Variants of a minibinder against a Vibrionaceae NTP pyrophosphohydrolase

The target was an NTP pyrophosphohydrolase from Vibrionaceae, or possibly one domain of it.

Target sequence: MQHFKGCKLVVHCNEQILTYKRDNISSISYPNCWDLPGGGREGNETPEDCALRELKEEFGIELCPSRIHYKQKVESHTGFGCAYFLAVTITESELREIQFGDEGQYWKLMDIETYLALPDAVPSNQQRIRGYLNL

Starting binder: SLLEMKIRVARLMLIYSQNEHARYSRRQREAAAAGDSGYRQDIIRRRRERFRDDAAEFAEILAELLALQQ

Predicted starting complex, target first:
Amino acid sequence: MQHFKGCKLVVHCNEQILTYKRDNISSISYPNCWDLPGGGREGNETPEDCALRELKEEFGIELCPSRIHYKQKVESHTGFGCAYFLAVTITESELREIQFGDEGQYWKLMDIETYLALPDAVPSNQQRIRGYLNL
Amino acid sequence: SLLEMKIRVARLMLIYSQNEHARYSRRQREAAAAGDSGYRQDIIRRRRERFRDDAAEFAEILAELLALQQ
């Protein structure tokens, strides 16, 4: 693993996944679309540390790297470099401790089938979830 | 062409990164004025710096791609 730009994280709680609505600002990519936790690499982070740092910063949930049960190297959605797509599972107790940051409008637990059918989700997330679940 | 497509994407990523850098620069000033916690201000600062660095990277990528058109 030579280099990666960022990560996205599927956070399972029971049969749903943690999502958030991106800000409705015309200057950002995918304004007002449903997205997954994640963001850009800082320093020399591993993909796991990157994903879990972003989860802590945006949702206030702190998990150790051993909680990650899926990791896949993927092409960056820009075509410049690579990224990682990861998955964890959290408990309802951990979900209740969410402290949502000010990056985005609001968060939601969403059935996976609902997320995959959304016309306003970030398309690369939908494609990667389908690959992750063999759909 | 493939080269022209890559140039278009690099330009869009440069513009996006510059806009995000400007947005986080404003958020940094607002957080300082509001007296937000050091933890919150550090997150905002790191994001501002990342988008600044991204903008520099895409500017370099764009310059290299444009040189290939010669």

All structures and binding outcomes described here were computed rather than measured.

The first step combined R23V and R40H. The binder's Arg23 had rested against target Ile25 and formed a salt bridge with Glu103, while its Arg40 had paired with target Asp102. Once both mutations were in the sequence, predicted affinity was far lower, and no reliable binding pose emerged. Losing positive charge beside the acidic loop was a plausible cause, although neither mutation could be blamed individually.

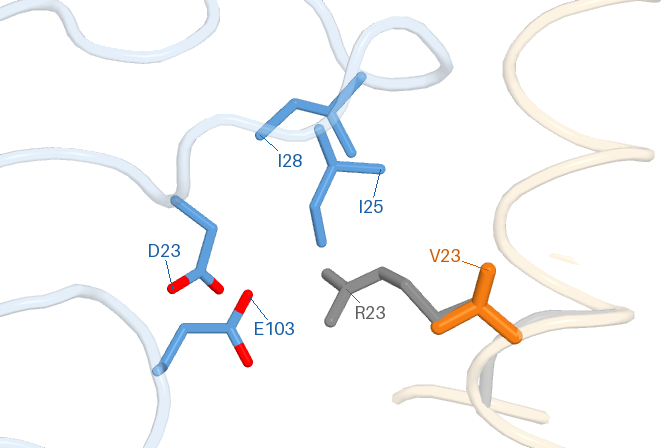
R23V overlaid on the earlier pose, with the old side chain gray, the new one orange, and target Asp23, Ile25, Ile28 and Glu103 blue. The close-ups each come from a single predicted structure, whose polar contacts are dashed; the text follows the consensus of the predictions, so the two can differ.

The second step, R27H, replaced an arginine that bridged to target Asp102 and Glu103. The result was likely a far poorer binder than the running best, still the starting design. The variant could not be placed on the target with confidence. Histidine is shorter than arginine and mostly uncharged at neutral pH, so it probably could not sustain those salt bridges.

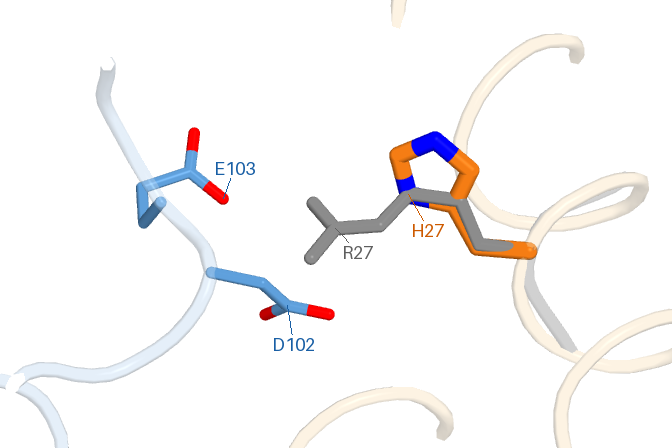
R27H overlaid on the earlier pose, beside target Asp102 and Glu103.

The third step joined V9Y and N19A. Binder Val9 had lain against target Thr78 and Phe80, and binder Asn19 against target Ser27. When the pair was introduced, the modelled complex was about as tight as before, and neither mutation was kept. Tyr9 retained valine's partners, while Ala19 only grazed Ser27. Elsewhere, binder Lys6 gained contact with target Phe80, but binder Ala10, Met13 and Phe58 lost their packing on that loop, so gains and losses may have cancelled.

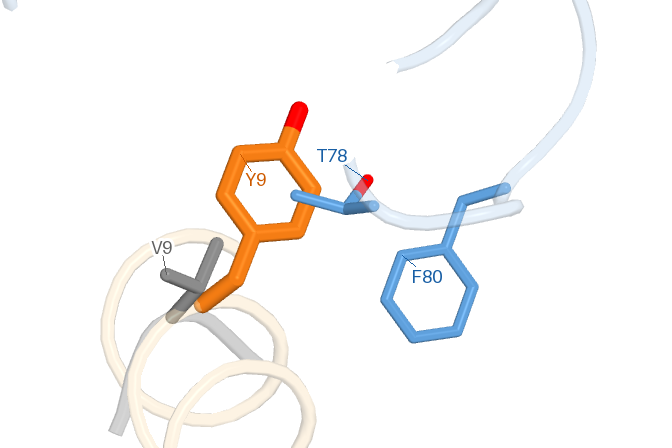
V9Y beside target Thr78 and Phe80.

The fourth step, Y39Q, changed a tyrosine that only brushed target Lys56 and Glu57. Under this mutation, computed affinity fell steeply, leaving no well-defined complex. Such light contacts did not explain so large an effect.

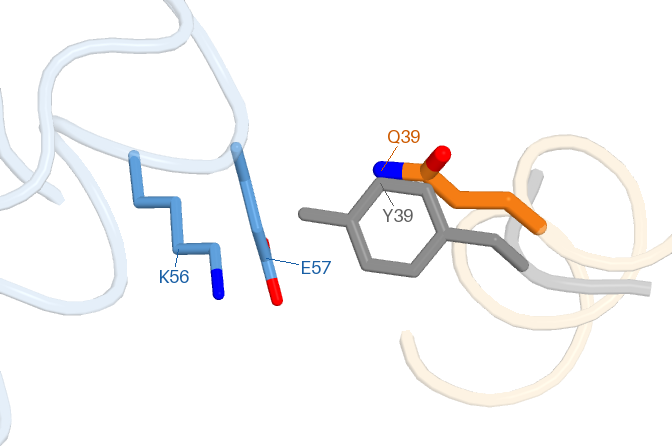
Y39Q beside target Lys56 and Glu57.

The fifth step paired Y39E with R40K, changing the same tyrosine and the arginine that bridged to target Asp102. This variant was predicted to bind much less strongly, and its placement was uncertain. Since lysine preserved the positive charge and Y39Q alone had been costly, loss of the tyrosine was the likelier cause.

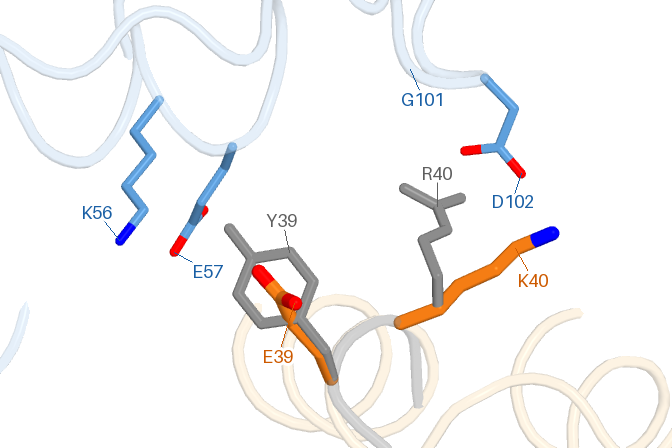
Y39E and R40K overlaid on the earlier pose, with target Lys56, Glu57, Gly101 and Asp102.

The sixth step brought R27L and R50Y. Binder Arg27 had engaged target Asp102 and Glu103, and binder Arg50 had leaned on target Gly40. With both mutations in place, expected affinity was far lower, and no convincing pose was found. Leucine cannot form salt bridges, so the result agreed with R27H, though the share due to Tyr50 remained unknown.

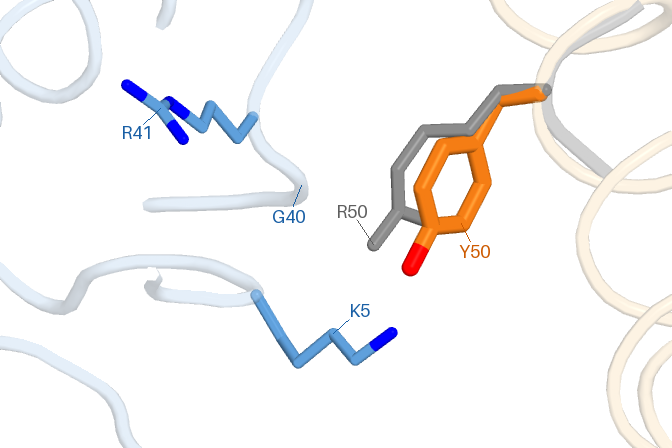
R50Y overlaid on the earlier pose, near target Lys5, Gly40 and Arg41.

The seventh step combined A10E and R40I. Binder Ala10 had sat against target Phe80, and binder Arg40 had paired with target Asp102. The prediction was for a much poorer binder than the running best, with no settled position on the target. A carboxylate beside the aromatic ring, the loss of a salt bridge, or both could have been responsible.

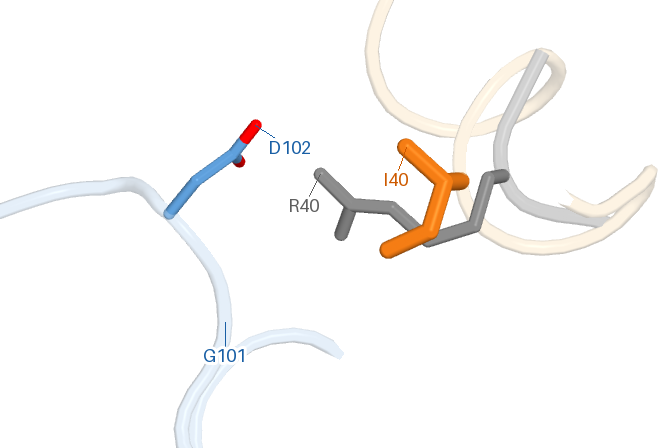
R40I overlaid on the earlier pose, near target Gly101 and Asp102.

The eighth step coupled M13W with R40K. Binder Met13 had touched target Thr78, while binder Arg40 had bridged to target Asp102. When these mutations were introduced, the predicted complex was tighter, and the variant became the running best. Trp13 spread across target Ser29, His77 and Thr78 and hydrogen-bonded to the Thr78 backbone, and Lys40 kept the bridge to Asp102. Among other shifts, binder Phe58 reached target Thr78, while binder Arg23 lost its bridge to target Glu103. An indole broad enough to span two target loops was a plausible source of the gain, but neither mutation was tested alone.

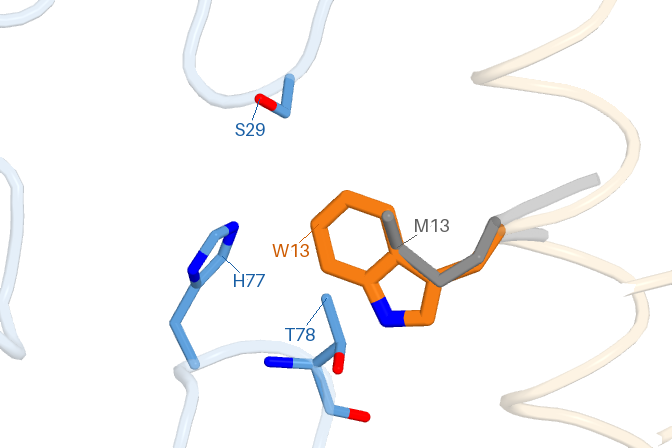
M13W among target Ser29, His77 and Thr78.

The ninth step applied W13M and Y16R to this new running best. It removed the tryptophan lying on target Ser29, His77 and Thr78, along with a tyrosine lying on target Ile28 and Ser29. Under these mutations, modelled affinity dropped sharply, and the binder had no dependable pose. The loss of aromatic surface against the target's loops may have been the cause, though the two effects could not be separated.

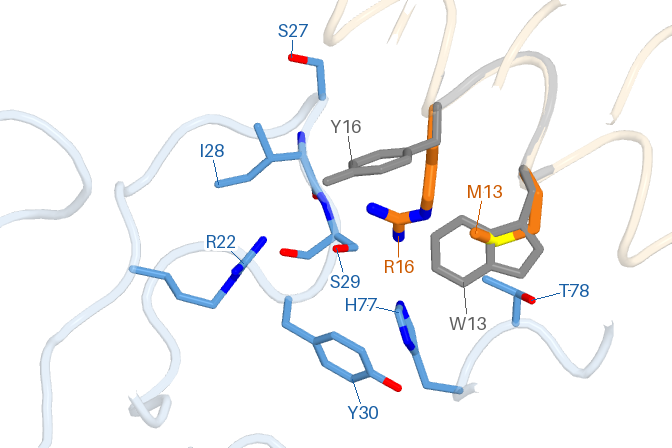
W13M and Y16R overlaid on the earlier pose, with target residues including Ile28, Ser29, His77 and Thr78.

The tenth step joined Y16A and R27D. In the running best, Tyr16 covered target Ile28 and Ser29, and Arg27 paired with target Glu103. The variant was expected to bind far less strongly, and no trustworthy arrangement of the complex appeared. Alanine probably gave up packing, while aspartate would have presented a negative charge to an acidic loop. Either might have sufficed.

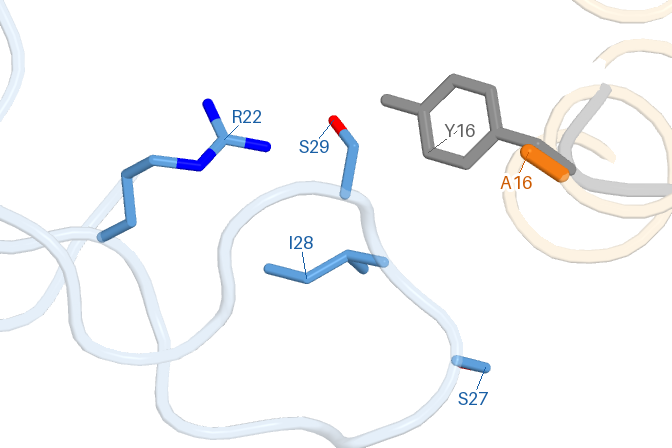
Y16A overlaid on the earlier pose, near target Arg22, Ser27, Ile28 and Ser29.

The eleventh step, E20D, shortened a glutamate that pressed against target Ile28. Once it was in the sequence, predicted affinity was much higher, and this variant became the running best. Asp20 itself scarcely reached Ile28, but its neighbours gained contacts: binder Trp13 met target Tyr30, binder Tyr16 met target Ser27, and binder Asn19 hydrogen-bonded to the backbone of that serine. Binder Tyr24 and Arg47 gave up some packing on target Glu103. With the charge unchanged, the likely explanation was that removing one methylene let the binder's first helix fit better against the loop around target Ile28.

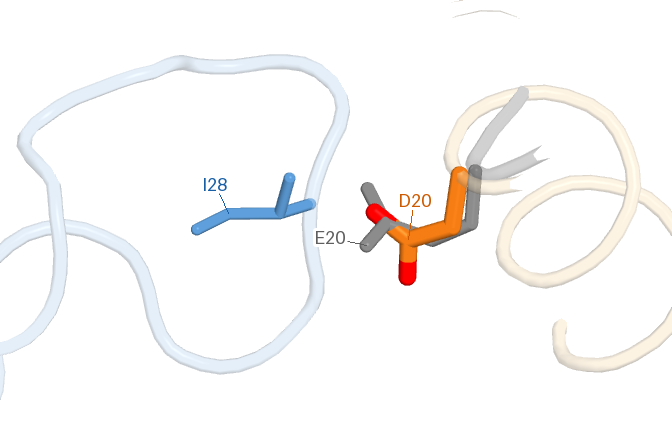
E20D beside target Ile28.

The twelfth step, I43M, exchanged an isoleucine that lay against target Glu57. The resulting binder was predicted to be on par with the running best and was not carried forward. Met43 made the same contact, suggesting that either nonpolar side chain could serve. A salt bridge from binder Arg23 to target Asp23 disappeared without evident cost.

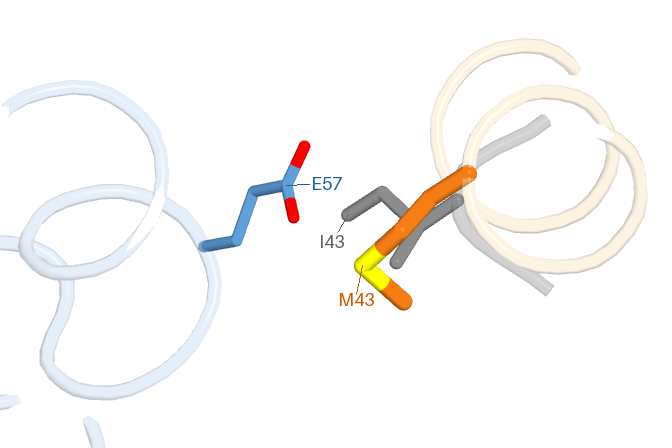
I43M beside target Glu57.

The thirteenth step combined Y16Q and R50L. Binder Tyr16 had lain along target Ser27, Ile28 and Ser29. Binder Arg50 had touched target Gly40 and bridged to Glu42 and Glu54, despite the like charge of target Arg53 nearby. When both mutations were introduced, the computed complex was far weaker and its geometry unresolved. Lost ring packing and lost salt bridges were both reasonable explanations.

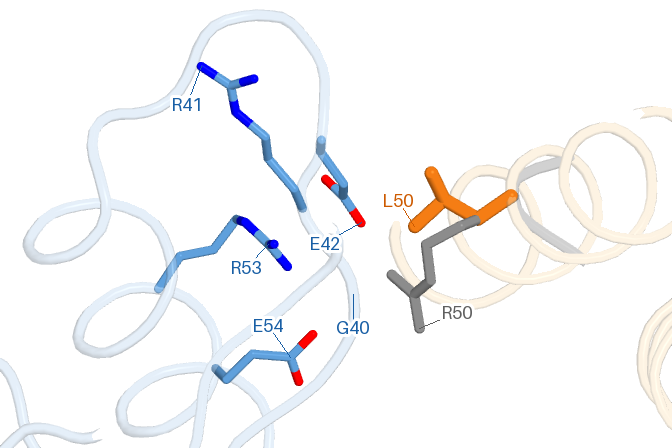
R50L overlaid on the earlier pose, with target Gly40, Arg41, Glu42, Arg53 and Glu54.

The fourteenth step, Y16F, removed only the hydroxyl from the ring lying along target Ser27, Ile28 and Ser29. Under this mutation, predicted affinity hardly moved, and the running best kept its tyrosine. Phe16 held the same contacts, although the bridge from binder Arg23 to target Asp23 was lost. The hydroxyl therefore seemed to contribute little.

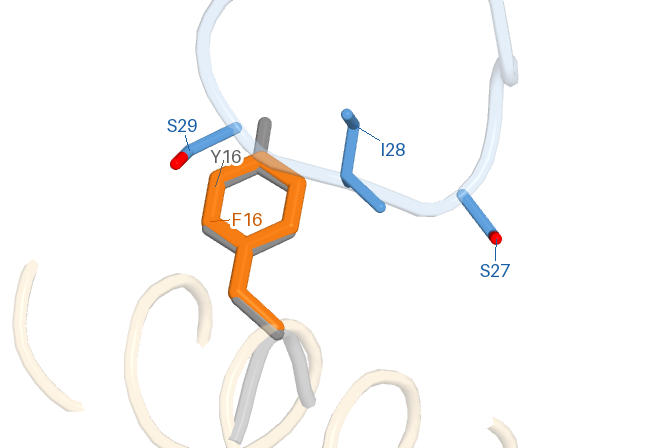
Y16F beside target Ser27, Ile28 and Ser29.

The fifteenth step, F58I, replaced a ring nestled against target Thr78 and Phe80. The variant was predicted to bind less strongly and was set aside. Ile58 made only glancing contact with Phe80 and no longer packed against Thr78. The shorter, branched side chain probably lacked the reach and flat face that suited this patch.

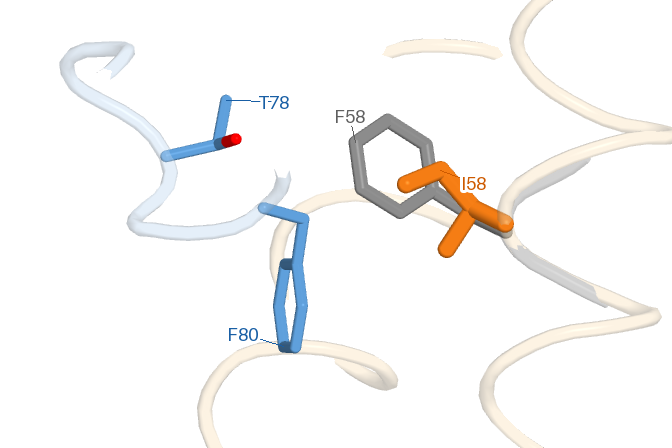
F58I beside target Thr78 and Phe80.

The sixteenth step, Y16M, put a flexible chain in place of the ring on target Ser27, Ile28 and Ser29. With it in the sequence, modelled affinity was lower, and the running best stood. Met16 still touched Ile28 and Ser29 but not Ser27, and binder Trp13 lost target Tyr30. The bridge from binder Arg23 to target Asp23 also went, but that loss had been tolerated with I43M and Y16F. Poorer packing without a rigid ring was thus the likelier cause.

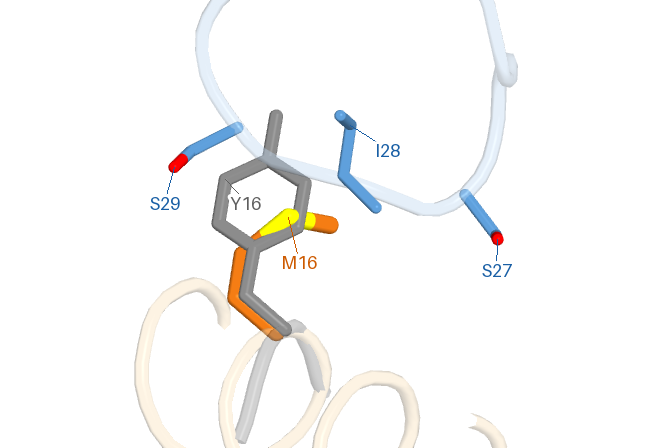
Y16M beside target Ser27, Ile28 and Ser29.

The best design overall carried M13W, E20D and R40K. It was predicted to bind far better than the starting design, and its interface was modelled with confidence.

Best sequence: SLLEMKIRVARLWLIYSQNDHARYSRRQREAAAAGDSGYKQDIIRRRRERFRDDAAEFAEILAELLALQQ

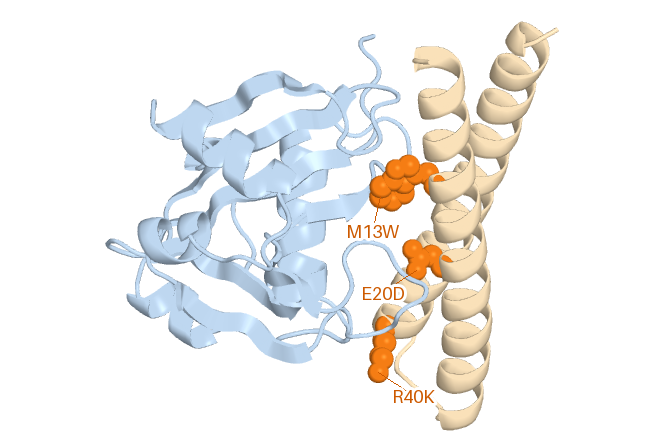
The whole final complex, with the target pale blue, the binder pale orange, and the side chains changed by M13W, E20D and R40K as orange spheres.

The predictions favored a binder that offered positive charge to the target's acidic residues. In the best design, binder Arg23 and Arg27 paired with target Asp23 and Glu103, and binder Lys40 with target Asp102. Binder Arg46, Arg47 and Arg50 together engaged target Glu42, Glu54, Glu57 and Glu58. Every variant that removed a positive charge at binder position 23, 27, 40 or 50 fared far worse, although only position 27 was tested alone.

Against the target's uncharged loop surfaces, the predictions favored aromatic side chains on the binder: tyrosine or phenylalanine at 16, phenylalanine at 58 and, probably, tryptophan at 13. Binder Val9, Ala10, Ile61 and Leu65 completed a nonpolar patch around target Phe80. Binder position 20 did much better with aspartate than with the longer glutamate, while position 43 accepted isoleucine or methionine. The changes to avoid, by these predictions, were neutralizing or reversing the binder's positive charges, trading its rings at 16 and 58 for nonaromatic chains, and replacing its Tyr39, which mattered for reasons the contacts did not reveal.